# Mutating a minibinder against a Maritimibacter gene transfer agent family protein

Target, a gene transfer agent family protein from Maritimibacter: MGKGMDPRSRKTFEADGKTWTLQFTTNALVELEEAVGKKIDAFLEAESHSLKDLRTMFWAGLIEHHPEVTQKQAGDIIDAAGGLEAIMGIINGAMTASLPEADAEDGSKGGAVGNGKAAA

Starting minibinder: MSFRERAIIVLIAMKILLMMLRFYVASGSASEEQIERYERALEVLEEHEEELEREAEEDEEDARQWSIISGTIKRIKRKARRLLRRLRSQ

Here is the predicted structure of the unmutated complex.
Amino acid sequence: MGKGMDPRSRKTFEADGKTWTLQFTTNALVELEEAVGKKIDAFLEAESHSLKDLRTMFWAGLIEHHPEVTQKQAGDIIDAAGGLEAIMGIINGAMTASLPEADAEDGSKGGAVGNGKAAA
Amino acid sequence: MSFRERAIIVLIAMKILLMMLRFYVASGSASEEQIERYERALEVLEEHEEELEREAEEDEEDARQWSIISGTIKRIKRKARRLLRRLRSQ
Repeated sequence: MGKGMDPRSRKTFEADGKTWTLQFTTNALVELEEAVGKKIDAFLEAESHSLKDLRTMFWAGLIEHHPEVTQKQAGDIIDAAGGLEAIMGIINGAMTASLPEADAEDGSKGGAVGNGKAAA
Repeated sequence: MSFRERAIIVLIAMKILLMMLRFYVASGSASEEQIERYERALEVLEEHEEELEREAEEDEEDARQWSIISGTIKRIKRKARRLLRRLRSQ
């Protein structure tokens, strides 16, 4: 039932004069697991991650739309995009956007009456 | 997307959020608006976590997979909350 894939499940950004598309699909997770050489659960349980680990996560998100990008090229793209700090926000956004809607039937929206919920 | 894949995505997203928080704690420069944004991001991930927990209560295989990964999610979440508290006191 994947007609008209949710455009919010992917993120685009510009680096090195080119538009890149980052998307974490089922295939991206498979490729990540193969690249790190261990089960994804074990990889994520580590207390800290190296710059290589972050580059590999980023690379995995690129291959669905840019299958020819190597991990070395992913590093070059990180540099052109503004470094690891810039890319972490992009990766986090793409990961979160790939998740289906979490609220099934509960209309609770945080409860605060702040200025964020004026209309509807 | 399968239950396992969604749980892994939540775990990855929380892990990256924790890394972002560590960066801002070290730099000492997060604004209140940035802190609120990160708190909201954590709340969104928590909503997904709660949905996965609810689904795990309805299916034995999902419960089994959840039992493997949920401890790590909770540990990362606890660390993230601690860092958010530190950012607010800076």

All structures and outcomes here were computed, not measured, with each effect judged by comparing predicted interfaces.

## Step 1: Ile16Lys

Ile16Lys weakened the modelled interaction relative to the starting design, which remained the current lead. Ile16, in the binder's first helix, had rested against target Met88 and Ile91. With lysine, the binder could not be placed reliably, probably because a charge is costly to bury among nonpolar side chains.

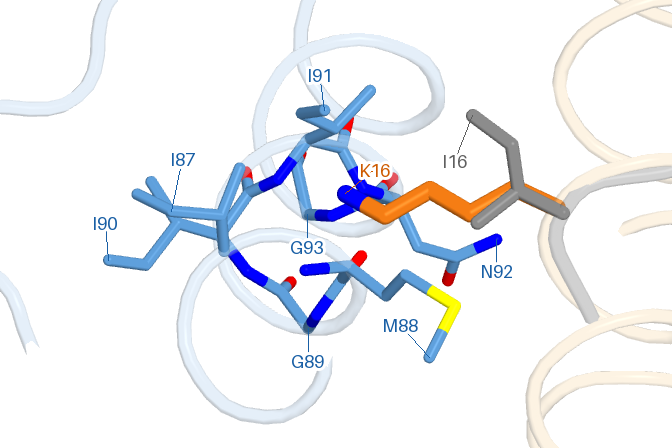
Ile16Lys laid onto the earlier pose, with the old side chain gray, the new one orange and target residues, including Met88 and Ile91, blue. Each close-up shows one of several predicted models, with close polar atoms joined by dashes; the text counts only contacts that most of the models share.

## Step 2: Ile9Arg + Ile12Leu

Ile9Arg + Ile12Leu was expected to enhance affinity and became the current lead. In the first helix, Ile9 had touched target Leu29, Met95 and Leu99. Arginine lost Met95 but added hydrogen bonds to target Ser98 and the Phe24 backbone. Leu12 kept isoleucine's contacts with target Leu44 and Met95. Either mutation could have supplied the gain.

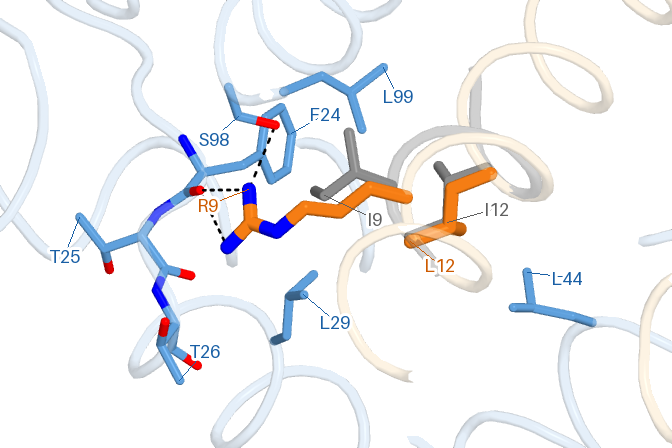
Ile9Arg + Ile12Leu beside target Phe24, Leu29, Leu44 and Ser98.

## Step 3: Leu17Tyr + Met19Val + His48Leu

Predicted affinity fell with Leu17Tyr + Met19Val + His48Leu, and the set was dropped. Leu17 had grazed target Asn92, Met19 had met target Leu54, and His48, in the second helix, had lain against target Leu99, Glu101 and Ala102. The variant's placement was uncertain, so its contacts could not explain the loss.

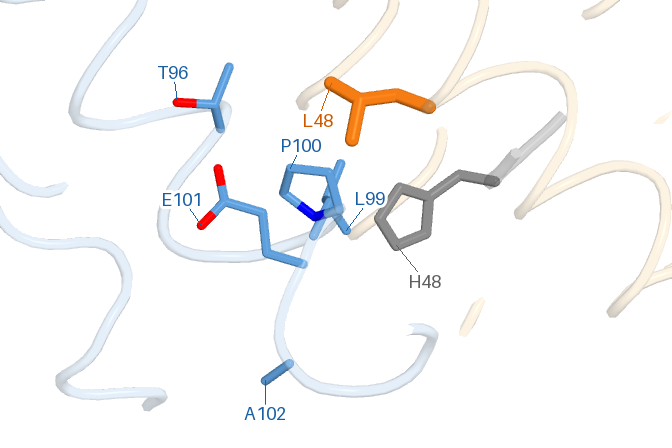
His48Leu near target Leu99, Glu101 and Ala102.

## Step 4: Leu12Ile + Ala13His

Leu12Ile + Ala13His made the modelled interaction much weaker and was discarded. Leu12 and Ala13 had both contacted target Met95, and no dependable arrangement emerged after the change. Since the starting design had accommodated Ile12, crowding by the larger histidine seemed the likelier cause, though it was not tested alone.

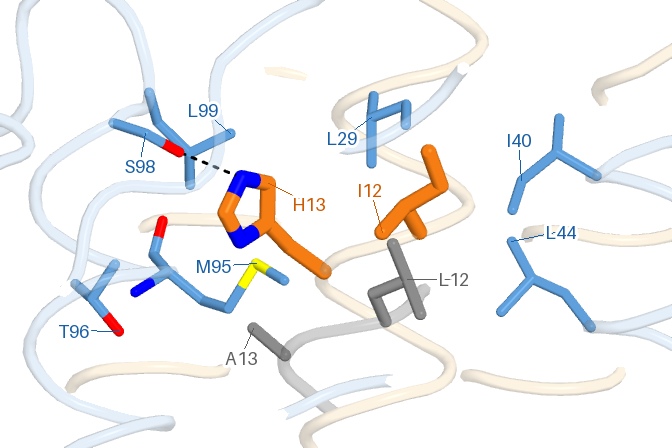
Leu12Ile + Ala13His among target Leu44, Met95 and Leu99.

## Step 5: Ile16Val + Tyr24Asn + Glu51Gln

With Ile16Val + Tyr24Asn + Glu51Gln, the modelled interaction got stronger, and all three were carried forward. Val16 touched target Met88 as well as Ile91 and Asn92, while Asn24 lost tyrosine's hydrogen bond to target Glu85. In the second helix, Gln51 formed a hydrogen bond to target Glu101. A better fit at position 16 or less repulsion between glutamates may have helped.

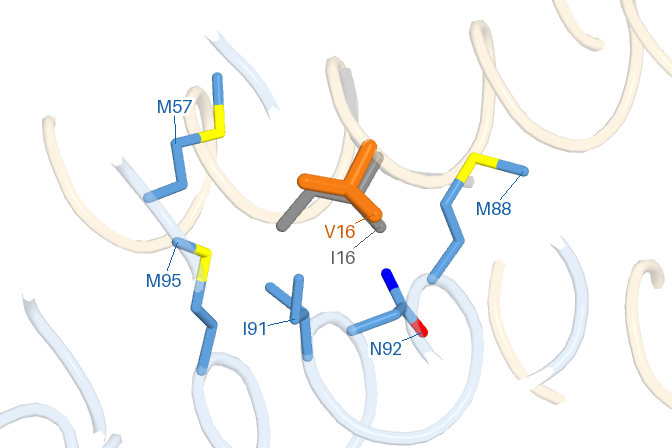
Ile16Val with target Met88, Ile91 and Asn92.

## Step 6: Ser2Thr + Ile8Met + Ala41Lys

Ser2Thr + Ile8Met + Ala41Lys was expected to reduce affinity, leaving the current lead unchanged. Binder loop position 2 made no lasting contact either way. Met8 lost isoleucine's contact with target Ile40, while Lys41 gained a hydrogen bond to target Asn92. The binder shifted, losing Arg4's salt bridge to target Asp41 and Glu5's hydrogen bond to target Thr26. New contacts elsewhere apparently did not compensate.

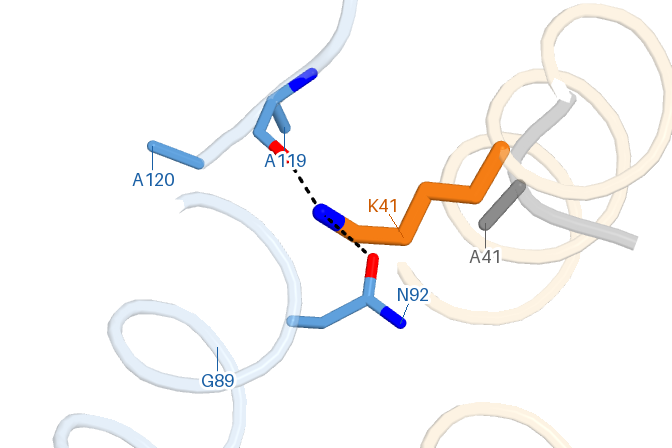
Ala41Lys near target Gly89 and Asn92.

## Step 7: Leu11Phe + Leu12Lys + Ala13Ser

Leu11Phe + Leu12Lys + Ala13Ser sharply reduced predicted affinity and was not kept. Both first-helix leucines had leaned on target Leu44, with Leu12 also reaching target Met95. The variant had no trustworthy pose. Burying lysine was a plausible cause, although the larger side chains on either side could have contributed.

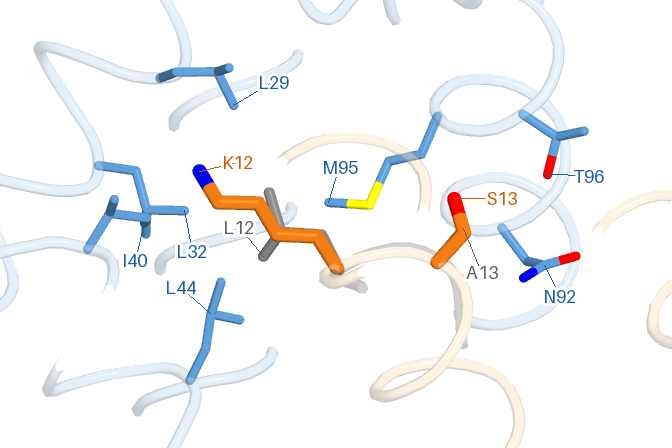
Leu12Lys + Ala13Ser laid onto the earlier pose, near target Leu44, Asn92 and Met95.

## Step 8: Val16Ile + Met20Tyr + Phe23Gln

After Val16Ile + Met20Tyr + Phe23Gln, the modelled interaction was weaker, so the current lead stood. Along the first helix, positions 16 and 23 both lost contact with target Met88, although Tyr20 retained it and Gln23 formed a hydrogen bond to target Glu85. That polar bond may have been a poor exchange for nonpolar cover around the target's methionine.

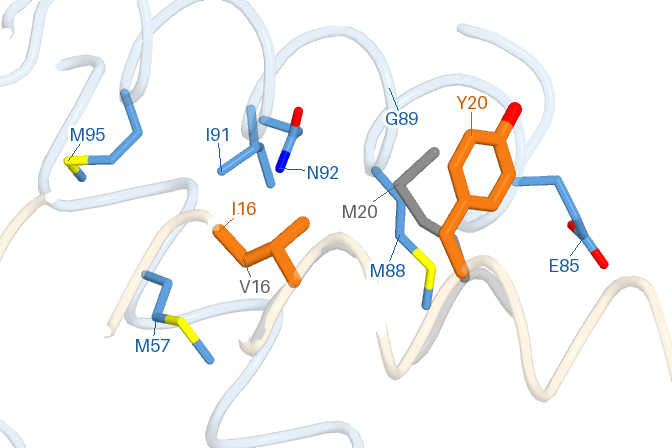
Val16Ile + Met20Tyr beside target Met88, Gly89 and Ile91.

## Step 9: Arg9Lys + Val44Ile

Arg9Lys + Val44Ile lowered expected affinity and was set aside. Lys9 kept the hydrogen bond to the target's Phe24 backbone but lost arginine's contacts with target Leu29, Ser98 and Leu99. In the second helix, Ile44 lost a glancing contact with target Thr96. Reduced packing at position 9 was a possible explanation, since preserving charge does not preserve shape.

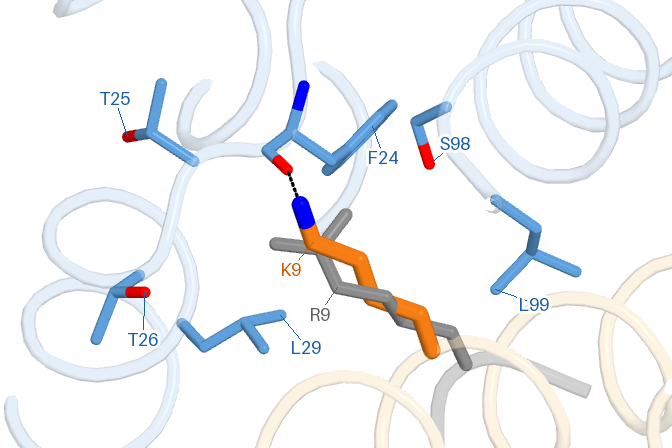
Arg9Lys with target Phe24, Leu29, Ser98 and Leu99.

## Step 10: Arg9Ser + Phe23Ser

The pair Arg9Ser + Phe23Ser left the modelled interaction far weaker and was rejected. Arg9 had spanned target Leu29 and Leu99, while Phe23 had covered target Met88. Serine was probably too small and polar to replace that packing, but the binder's position was too uncertain to confirm this.

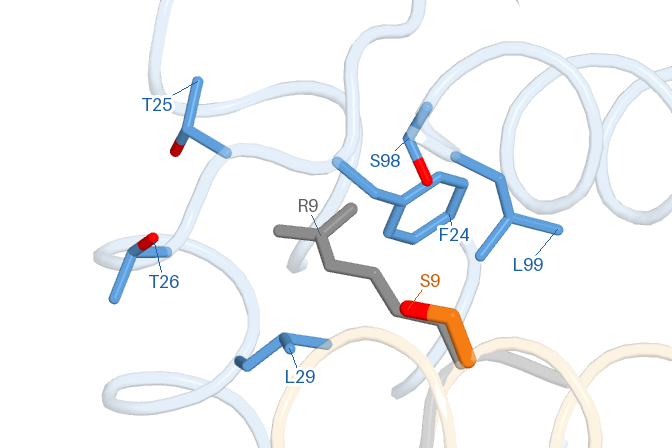
Arg9Ser laid onto the earlier pose, near target Leu29, Ser98 and Leu99.

## Step 11: Arg9Ile

Arg9Ile, a return to the starting residue, was expected to enhance affinity greatly and gave the new current lead. Isoleucine gave up arginine's hydrogen bonds and nestled among target Leu29, Met95 and Leu99. Nearby, binder Leu12 moved from target Leu44 to Leu32, and binder Ala13 regained target Met95.

This patch apparently rewarded nonpolar fit over hydrogen bonding. The result also suggested that Ile12Leu had driven the gain in step 2, although the surrounding sequence had since changed. Undoing one member of a successful pair can expose a hidden cost.

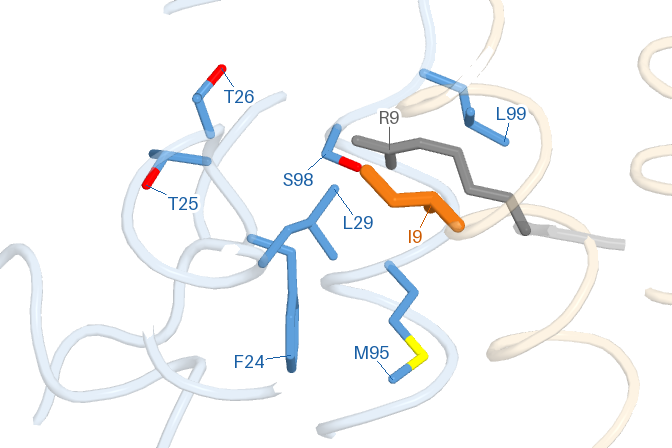
Arg9Ile among target Leu29, Met95 and Leu99.

## Step 12: Lys15Leu

Lys15Leu weakened predicted binding, so lysine stayed. From the first helix, Lys15 had made hydrogen bonds to target His49 and the backbone of Phe43, Leu44 and Ala46. Leucine's side chain cannot make such bonds, and the binder adopted a different pose, with Leu15 against target Phe24 and Met95. The lysine probably helped set the binder's orientation.

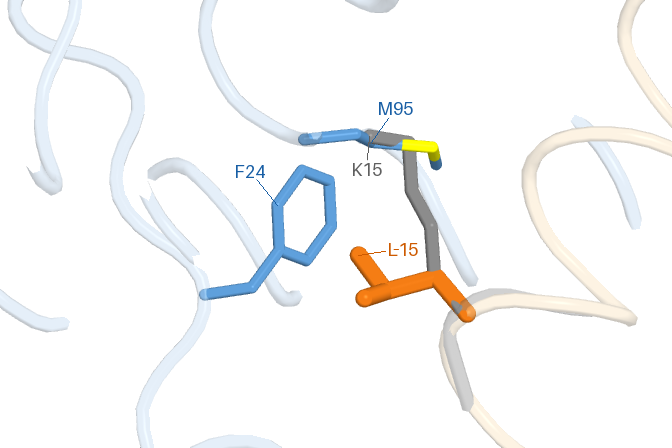
Lys15Leu near target Phe24 and Met95, with the old binder laid onto the new pose.

## Step 13: Arg22Leu

Arg22Leu left expected affinity about the same and was not adopted. Arg22, in the first helix, had formed a hydrogen bond to target Ser48, whereas leucine found no consistent partner. That bond seemed to contribute little, perhaps because water could replace it.

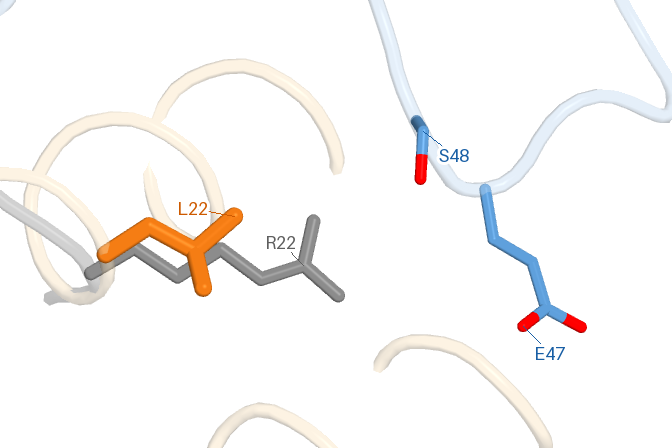
Arg22Leu beside target Glu47 and Ser48.

## Step 14: Glu5Gln + Tyr38His

The modelled interaction held steady with Glu5Gln + Tyr38His, and the current lead was retained. Gln5 lost glutamate's hydrogen bond to target Thr26 but still lay against that residue and target Leu29. Second-helix position 38 had no stable target contact in either form. Packing may therefore have mattered more than charge at position 5.

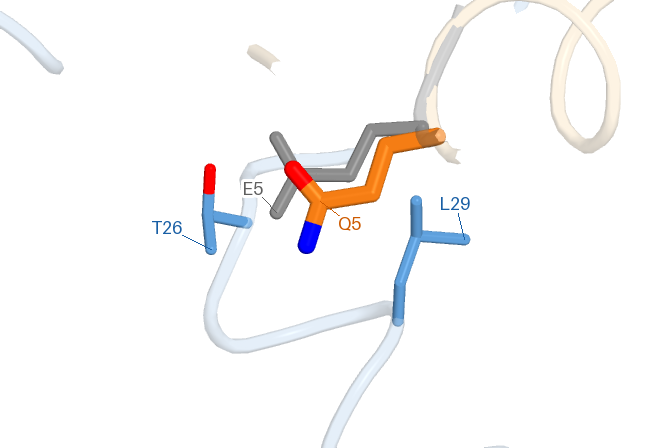
Glu5Gln with target Thr26 and Leu29.

## Step 15: Leu12Lys + Arg37Lys

A large drop in predicted affinity followed Leu12Lys + Arg37Lys, and neither was kept. Leu12 had sat against target Leu32 and Met95, whereas Arg37 had no regular target partner. As in step 7, a variant carrying Lys12 could not be positioned reliably, pointing to buried charge as the likely problem.

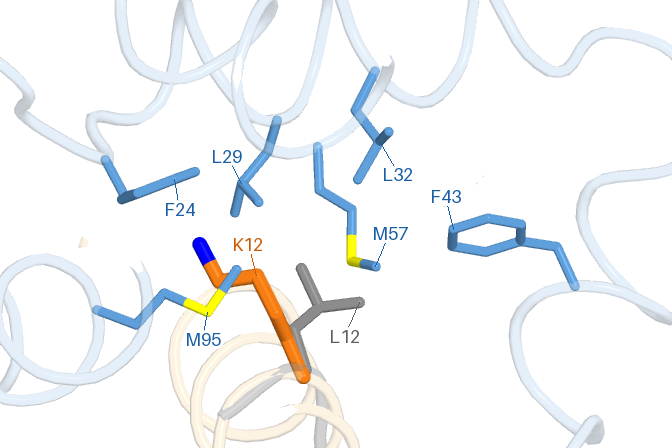
Leu12Lys laid onto the earlier pose, among target Leu29, Leu32 and Met95.

## Step 16: Arg37Met

Arg37Met made no appreciable difference to the modelled interaction and was not carried forward. Neither side chain engaged the target consistently from this second-helix position. Such tolerance supported the inference that Leu12Lys had caused the preceding loss.

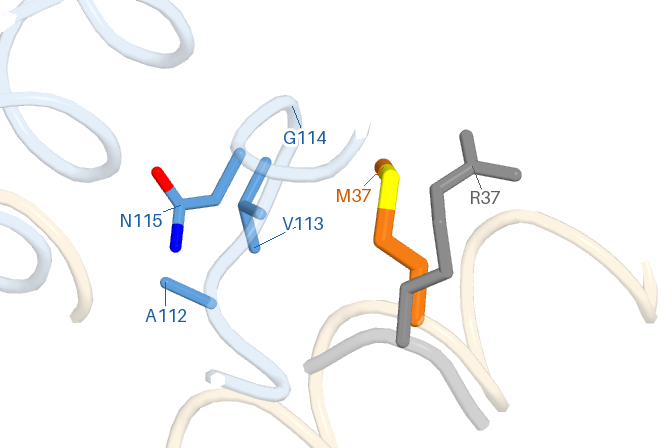
Arg37Met with target Ala112, Val113, Gly114 and Asn115.

## The resulting design

The best design came from step 11 and carried Ile12Leu + Ile16Val + Tyr24Asn + Glu51Gln. Its interface was confidently predicted, and its modelled interaction was far stronger than the starting design's.

Final minibinder: MSFRERAIIVLLAMKVLLMMLRFNVASGSASEEQIERYERALEVLEEHEEQLEREAEEDEEDARQWSIISGTIKRIKRKARRLLRRLRSQ

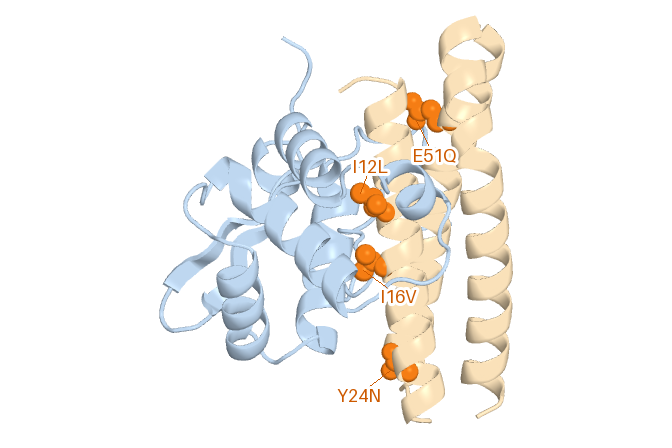
The final complex, with the target pale blue, the binder pale orange and side chains that differ from the start as orange spheres.

## What this target wants from a binder

The predictions favored a nonpolar face on the binder's first helix. Ile9 against target Leu29, Met95 and Leu99 had the clearest support. Combined mutations also pointed to leucine at 12, a small residue at 13, and nonpolar Val16, Met20 and Phe23 around target Met88.

Among polar contacts, the predictions favored keeping Lys15 bonded to the target backbone. Binder His48 near target Leu99, and binder Arg75 and Lys79 paired with target Glu47, extended the interface but were not tested individually. Binder positions 5, 22, 37 and 38 tolerated some change.

The changes to avoid, by these predictions, were lysine at binder positions 12 or 16, charged or small polar residues at 9, leucine at 15 and, probably, bulk at 13.